The binder covered a surface of β-strands and adjoining loops on the DUF5666 domain-containing protein of Flavilitoribacter nigricans. Structures and binding effects described here were all computed, not observed.

Target sequence: MSMTRLLAALGLFMLTLNACSAPEKAPDHFIKGTVEGIQNGKDGYTAKIKTEDNETYFVTVSTANLSDPTQYKAVEIGSVIEVQGDEWTMGEDKQITVRQMK

Starting minibinder, 73 residues: SKKRVRRKLRKFKKKMRRHFPWDEFDDAFDEFEELFVEQFGDADDDLDDDELRELMEEAMSAFMRRKYWGSSS

Predicted structure:
């Protein structure tokens, strides 16, 4: 009784959360945000950005990862940038390995 | 064991390095590795490889937030 209802409730809850919260159907989904922090490296950088929805992403730009390396550009804190790439998570931190940037 | 944890951390570092191409990454990861091994190295026998990987990801996230991004968490 309780185990069956618990499993059914968890399954329904998980389905509704996944279906509502993270539909990734567009292959060129650009994320726009304002840069709040930058960690520079020799071949690229990682920028902490905040979206208009108050979501934080850590986006990593590297000429080795960009589909077109000529899109590479440096950013500053306060810059508004748009990026598209491979979205992944590290713990609770949303990460983007940037493939295109504007 | 601490040896198993260090071995898994080397594989984790290689994966993370594809995403973080900055010079300071190696030094930051070495610092993280020593803290992680000290705190979790003797307790890892209760974790399978997937659970250990998830723990490494969560700990790395907290470490990066504290050290570089100014988060309170």
């Amino acid at each position: 009784m309780s185990m069956t209802r618990l499993l059914a409730a968890l399954g329904l809850f998980m389905l509704t959360l996944n279906a509502c919260s993270a539909p990734e159907k567009a292959p060129d989904h650009f994320i726009k945000g304002t840069v709040e922090g930058i960690q520079n490296g020799k071949d690229g950088y990682t920028a902490k950005i905040k979206t208009e929805d108050n979501e934080t992403y850590f986006v990593t730009v590297s000429t080795a990862n960009l589909s077109d390396p000529t899109q590479y550009k440096a950013v500053e804190i306060g810059s508004v940038i748009e990026v598209q790439g491979d979205e992944w998570t590290m713990g609770e931190d949303k990460q983007i390995t940037v493939r295109q940037m504007k | 064991s601490k040896k198993r944890v260090r071995r898994k951390l080397r594989k984790f570092k290689k994966k993370m390095r594809r995403h973080f191409p900055w010079d300071e990454f190696d030094d930051a990861f070495d610092e993280f590795e020593e803290l992680f091994v000290e705190q979790f190295g003797d307790a890892d026998d209760d974790l399978d490889d997937d659970e250990l990987r998830e723990l490494m990801e969560e700990a790395m996230s907290a470490f990066m937030r504290r050290k570089y991004w100014g988060s309170s968490s």

At the start, the binder's first helix set Met16 and His19 against target Trp88. A loop carrying Phe20, Pro21 and Trp22 lay across the strands, and the third helix reached target Met90, Asp93 and the strand around Gln39. Each step edited the best design so far, called the parent.

## Step 1

Versus the parent, Phe20→Tyr with Pro21→Gly was predicted to bind worse. In the binder's loop, Phe20 had rested on target Trp88 and Met90, and Pro21 on target Gly44, Thr60 and Ser62. The variant could not be placed reliably, so the added hydroxyl and looser backbone were only possible causes.

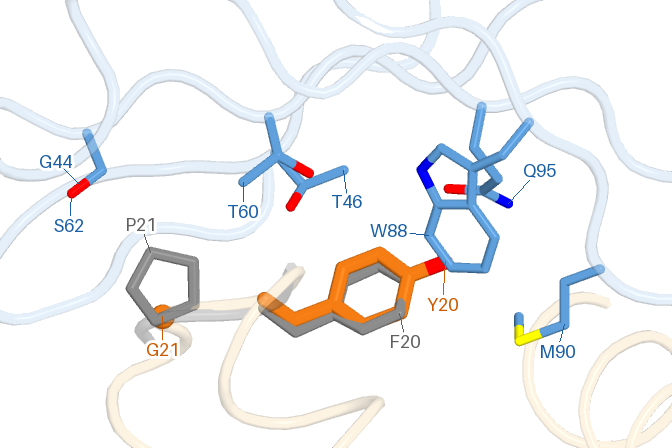
Phe20→Tyr and Pro21→Gly overlaid on the parent's pose, with old side chains gray, new ones orange, and target residues, including Thr60, Trp88 and Met90, blue. In every panel, a dashed line is a polar contact in that particular model; the text counts only contacts that most of the models share.

## Step 2

The Glu24→Asp, Glu57→Gly variant had modelled binding on par with the parent's and was not kept. Position 24, in the second helix, still grazed target Gln39, and position 57, in the third, target Met90 and Gly91. Neither glutamate seemed to contribute much.

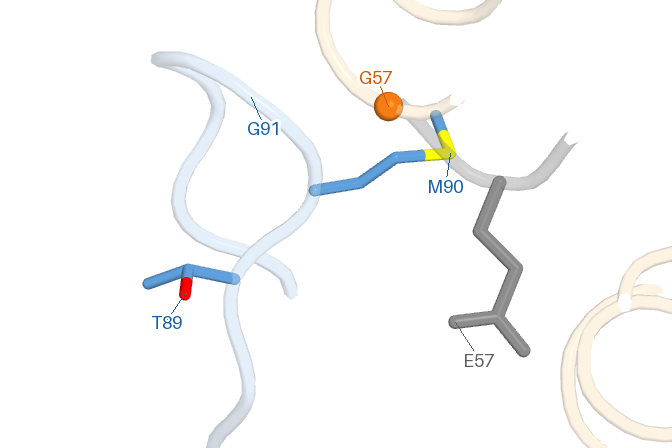
Glu57→Gly beside target Thr89, Met90 and Gly91.

## Step 3

Trp22→Phe against the parent: stronger predicted binding, and the edit was kept. Tryptophan had touched target Gln39 and hydrogen-bonded to Thr46. Phenylalanine lay instead against target Asp43, Gly44, Tyr45, Thr60 and Ser62. The smaller ring apparently fitted this patch well enough to outweigh the lost bond.

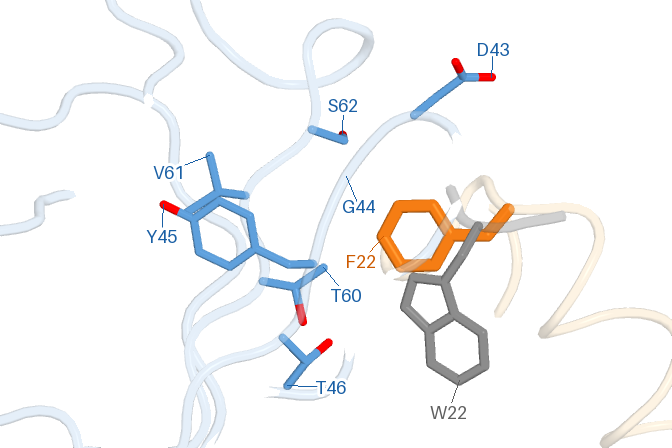
Trp22→Phe near target Gly44, Tyr45 and Thr60, with the parent overlaid on the new pose.

## Step 4

Compared with the parent, Glu57→Ser with Ser61→Gly was expected to bind better, and both were carried forward. Binder Ser57 hydrogen-bonded to the backbone of target Gly91, partly through its own backbone. Binder Gly61 gave up serine's hydrogen bonds to target Met90 and Asp93. Removing that side chain may have let the helix settle against the target's loop, though neither edit was tested alone.

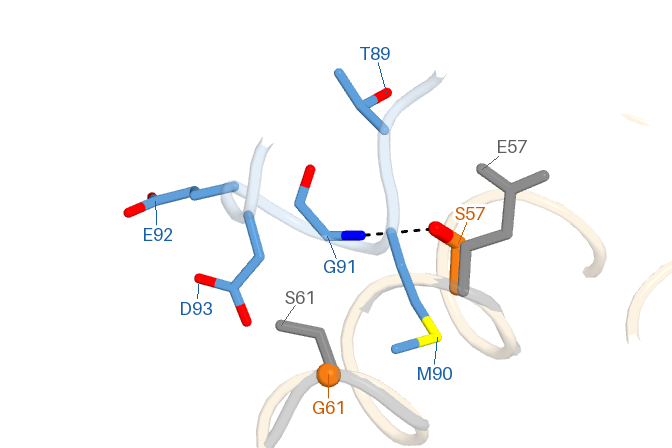
Glu57→Ser and Ser61→Gly beside target Met90, Gly91 and Asp93.

## Step 5

For Arg18→Leu with Glu58→Met, computed binding was stronger, making this the new parent. Binder position 18 kept its backbone hydrogen bond to target Asn65, while Met58 extended glutamate's contact with target Gly91 to Glu92. A neutral side chain plausibly suited that acidic neighbour better, but the leucine could also have helped.

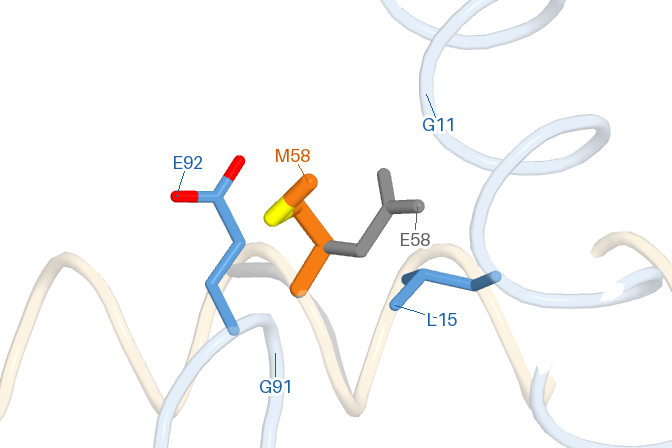
Glu58→Met near target Gly91 and Glu92, with the parent overlaid on the new pose.

## Step 6

Versus the parent, His19→Met was predicted to bind far worse. Methionine still leaned on target Trp88 but lost histidine's hydrogen bonds to Trp88 and Thr97. This suggested that the site needed the ring's polar nitrogens as well as its bulk.

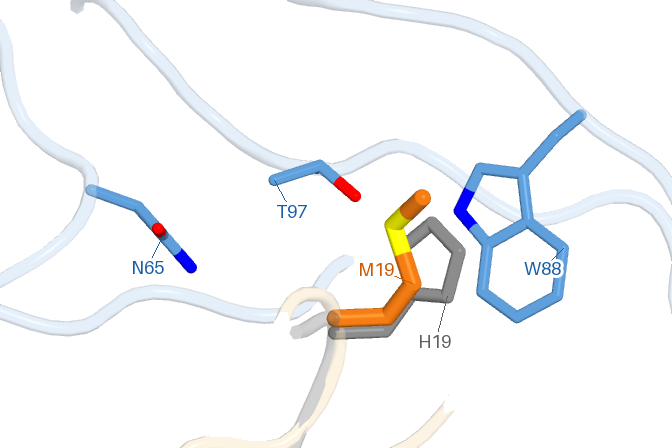
His19→Met among target Asn65, Trp88 and Thr97.

## Step 7

With His19→Asp and Phe20→Ala, modelled binding was far weaker than the parent's. No dependable pose emerged. The edits removed the histidine that bonded to target Trp88 and Thr97 and the ring that covered target Thr60, Trp88 and Met90, and either loss could have mattered.

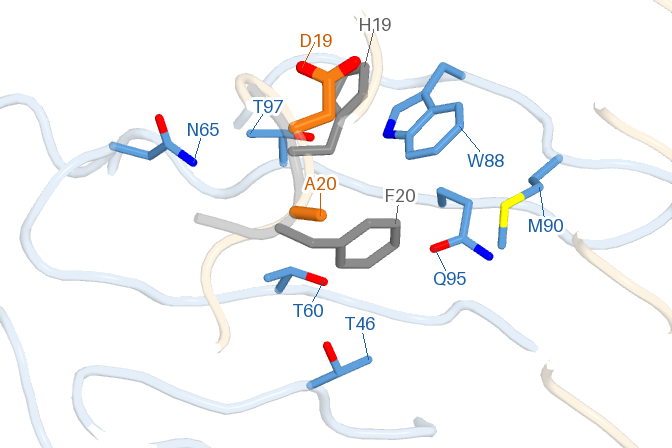
His19→Asp and Phe20→Ala overlaid on the parent's pose, near target Trp88, Met90 and Thr97.

## Step 8

Phe22→Met with Arg65→Pro against the parent: much weaker predicted binding. Binder Met22 no longer reached target Asp43 or Ser62. Binder Pro65 lost arginine's salt bridge to target Asp93 and may also have distorted the third helix. The backbone bond to target Asn65 passed from binder Leu18 to His19.

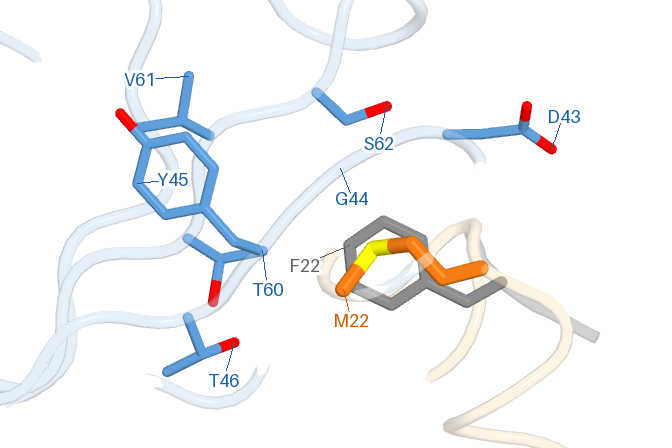
Phe22→Met near target Gly44, Tyr45 and Thr60.

## Step 9

Relative to the parent, Phe22→Ser was expected to bind far worse. Serine made no lasting contact with the target, probably being too small and polar to cover the patch around target Gly44, Tyr45 and Thr60.

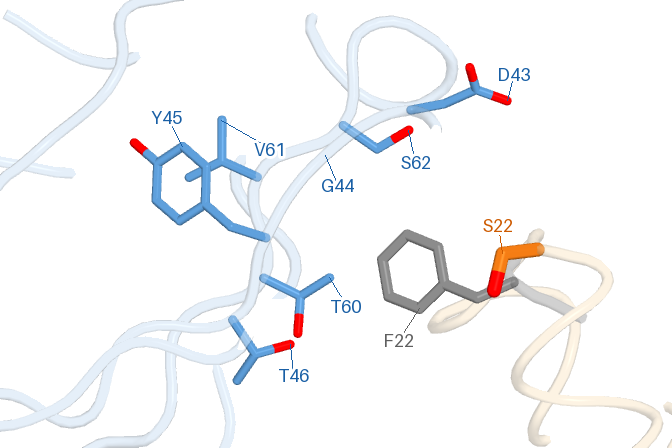
Phe22→Ser near target Gly44, Tyr45 and Ser62.

## Step 10

The Glu54→Asn variant matched the parent in computed binding and was not kept. Neither side chain at this third-helix position held a contact with the target, consistent with its charge mattering little.

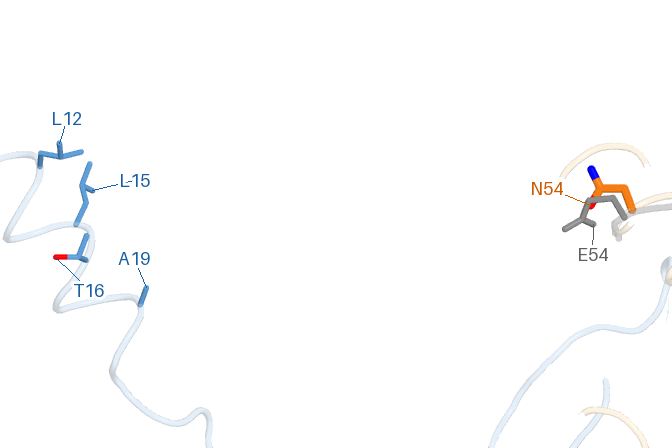
Glu54→Asn with target Leu12, Leu15, Thr16 and Ala19.

## Step 11

Phe20→Trp with Ser57→Gly against the parent: far weaker modelled binding. Binder Trp20 retained phenylalanine's partners and added a hydrogen bond to target Thr60. Binder Gly57 kept the backbone bond to target Gly91 but lost the one from serine's side chain. Those contacts hardly explained so large a drop; crowding by the indole or a less stable helix were possibilities.

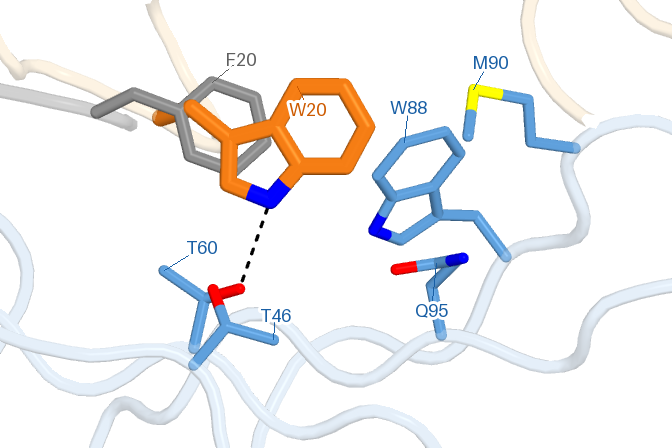
Phe20→Trp among target Thr60, Trp88 and Met90.

## Step 12

Versus the parent, the combination of Lys2→Pro, Glu24→Trp and Ser71→Ala was predicted to bind better, and all three were kept. Binder position 24 traded contact with target Gly41 and a hydrogen bond to the Lys42 backbone for packing against target Gln39. Binder Phe22 gained target Gly41 and left Asp43. The other edited residues made no persistent contact, but no single edit could be credited.

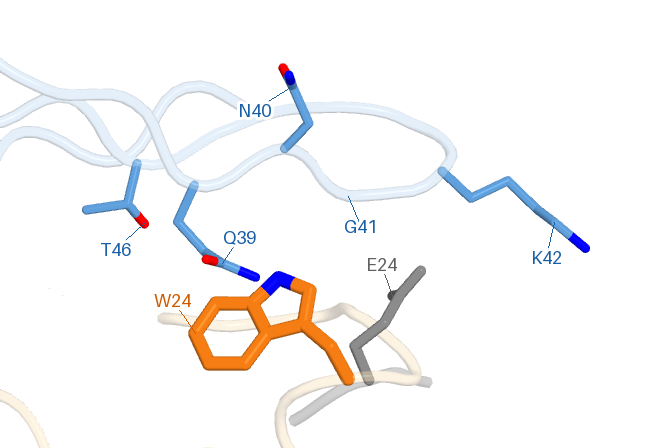
Glu24→Trp beside target Gln39, Gly41 and Lys42.

## Step 13

For Leu18→Ser, Phe22→His and Ser57→Trp together, computed binding was much weaker than the parent's. Binder Ser18 lost the bond to target Asn65, and His22 lost touch with target Gly41 and Ser62. Binder Trp57 exchanged bonding to target Gly91 for contact with Cys20, Trp88 and Met90. The pose shifted, perhaps to accommodate that bulk, and binder Met16 moved from target Trp88 to Met90.

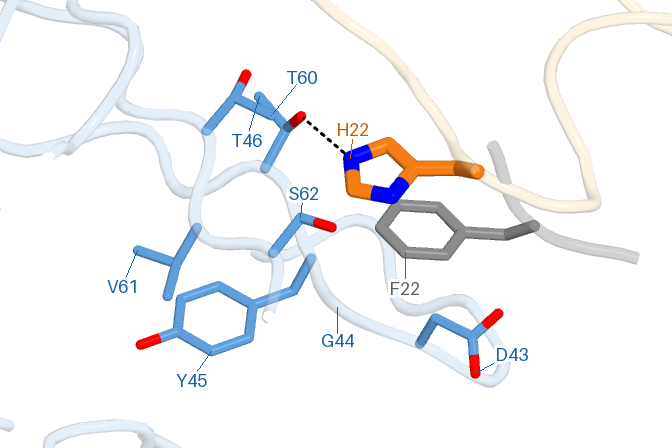
Phe22→His near target Gly44, Tyr45 and Thr60.

## Step 14

Phe20→Asp with Arg65→Ala against the parent: far weaker predicted binding. The variant's placement was uncertain. In the parent's arrangement, it would have put a charge against the nonpolar faces of target Trp88 and Met90 and left target Asp93 without its salt bridge.

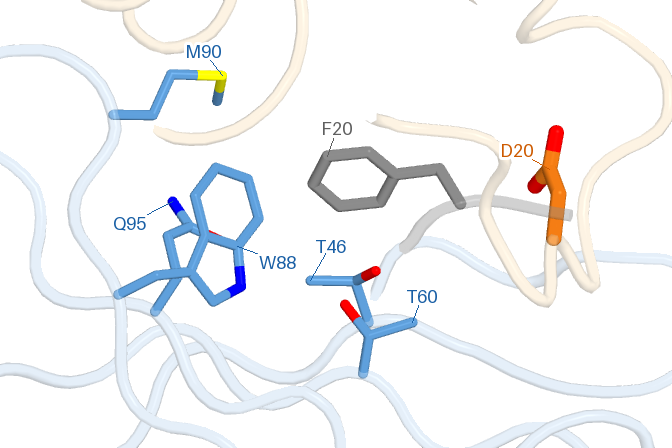
Phe20→Asp overlaid on the parent's pose, near target Thr60, Trp88 and Met90.

## Step 15

Compared with the parent, Phe22→Asn was expected to bind far worse. Asparagine only brushed target Asp43 and Gly44. A new hydrogen bond from binder Asp23 to the backbone of target Lys42 apparently could not replace the ring's packing.

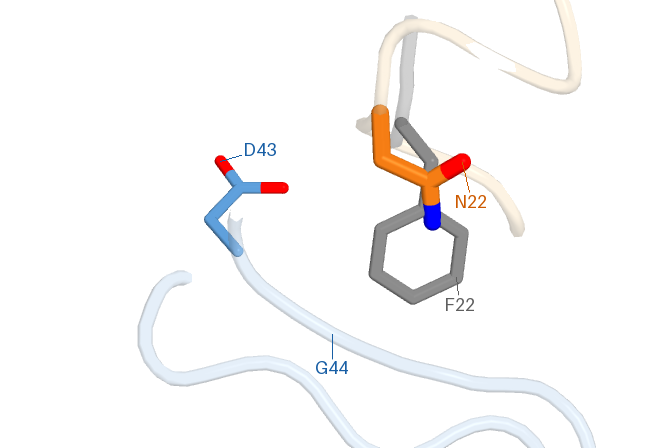
Phe22→Asn near target Asp43 and Gly44, with the parent overlaid on the new pose.

## Step 16

With Arg6→Tyr and Trp24→Glu, modelled binding was about level with the parent's, and the parent stayed. Binder position 6 remained off the interface. Binder position 24 left target Gln39 and regained the bond to the Lys42 backbone, while binder Phe22 lost target Gly41 and Tyr45. This cast doubt on tryptophan as the sole source of the gain in step 12.

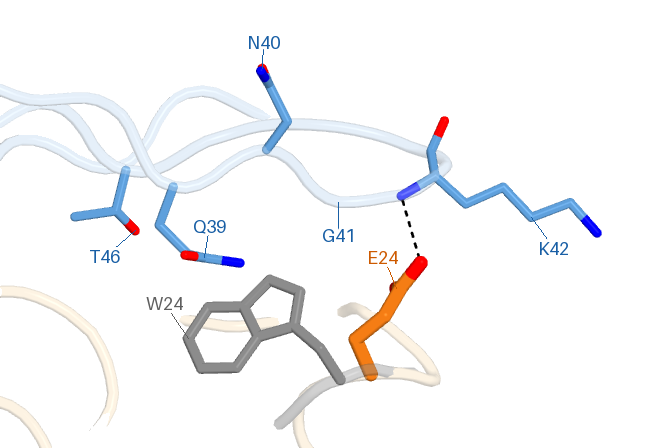
Trp24→Glu beside target Gln39, Gly41 and Lys42.

## Step 17

Phe20→His against the parent: much weaker computed binding. Histidine still met target Thr60 and Trp88, but both it and binder Met64 lost contact with target Met90. The smaller, more polar ring probably broke up a hydrophobic cluster there.

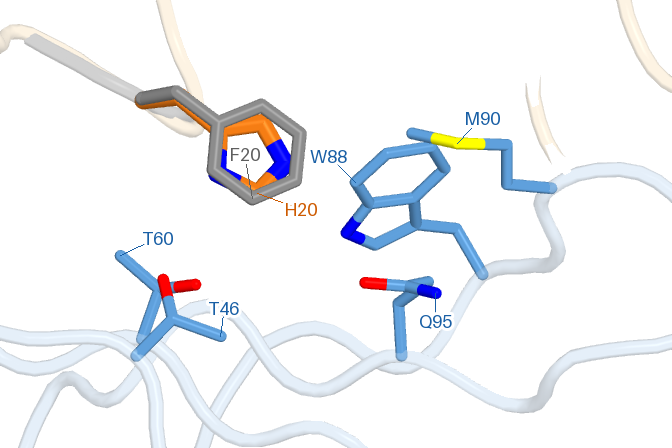
Phe20→His among target Thr60, Trp88 and Met90.

## Step 18

Versus the parent, Pro21→Val with Phe22→Ile and Met58→Phe was predicted to bind far worse. Valine only skimmed target Ser62 and Ala64, where proline had packed, and isoleucine retained just target Tyr45. Binder position 58 kept its partners, and binder Asp23 gained target Gly41 and Lys42. A poor fit of β-branched residues in the loop seemed the likeliest cause.

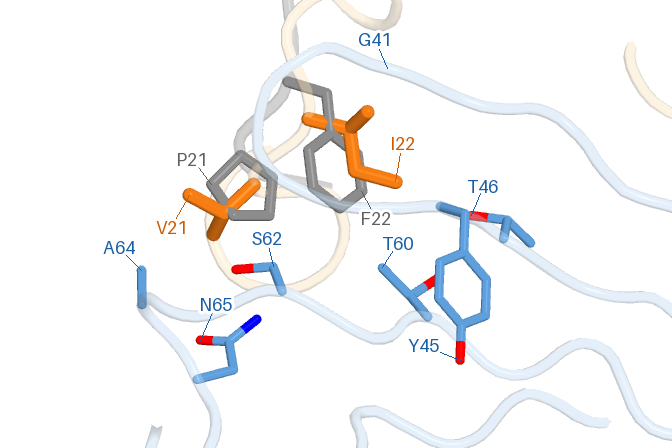
Pro21→Val and Phe22→Ile near target Tyr45, Ser62 and Ala64, with the parent overlaid on the new pose.

## Step 19

For Trp24→Leu with Trp69→Ile, modelled binding was far weaker than the parent's. Binder Trp69 had spanned target Gly37, Ile38, Gln39, Thr46, Lys48 and Phe58, whereas isoleucine scarcely reached Gly37. Binder Leu24 lost target Gln39, and binder Phe22 slipped from target Gly41 and Ser62. Losing the broad indole at 69 probably mattered most, although it was not tested alone.

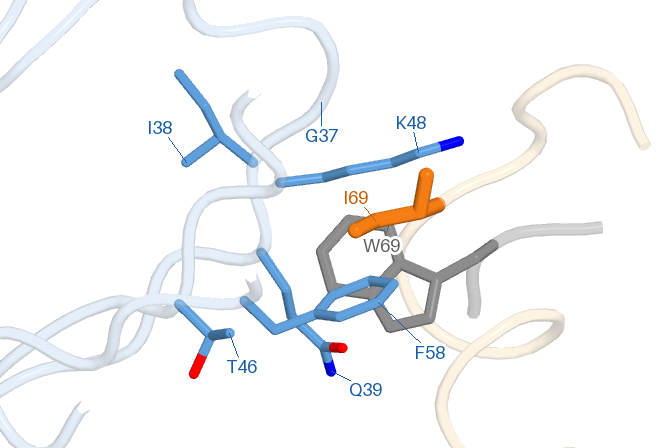
Trp69→Ile beside target Gly37, Gln39, Lys48 and Phe58.

## The resulting design

The best design came from step 12 and was predicted to bind far better than the start, with a confidently modelled interface. It carried Lys2→Pro, Arg18→Leu, Trp22→Phe, Glu24→Trp, Glu57→Ser, Glu58→Met, Ser61→Gly and Ser71→Ala.

Final sequence: SPKRVRRKLRKFKKKMRLHFPFDWFDDAFDEFEELFVEQFGDADDDLDDDELRELMSMAMGAFMRRKYWGASS

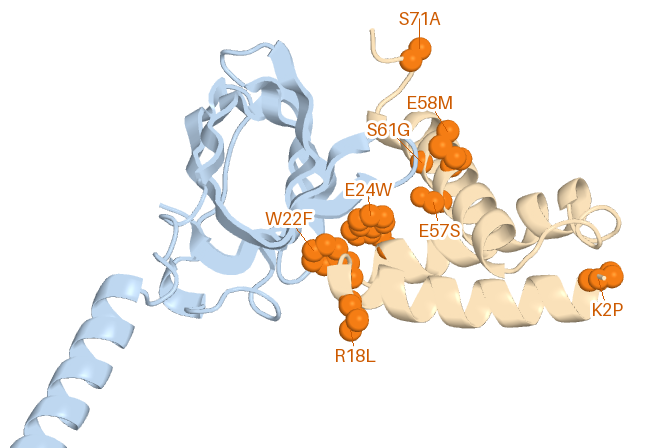
The final complex, with the target pale blue, the binder pale orange, and side chains that differ from the start as orange spheres.

The predictions most clearly favored phenylalanine at binder position 20, against target Trp88 and Met90, another at binder 22, over target Gly44, Tyr45 and Thr60, and histidine at binder 19, hydrogen-bonded to target Trp88 and Thr97.

On the weaker evidence of combined edits, they favored a binder with proline at 21, a broad tryptophan at 69, and arginine at 65 to pair with target Asp93. Facing the target's Gly91 loop, they preferred a small hydrogen-bonding serine at 57, neutral methionine at 58 and glycine at 61. Binder positions 6, 24 and 54 appeared more tolerant. The changes to avoid were smaller or polar replacements for the loop phenylalanines, tryptophan at 22 and possibly at 20, and a nonpolar substitute for the histidine at 19.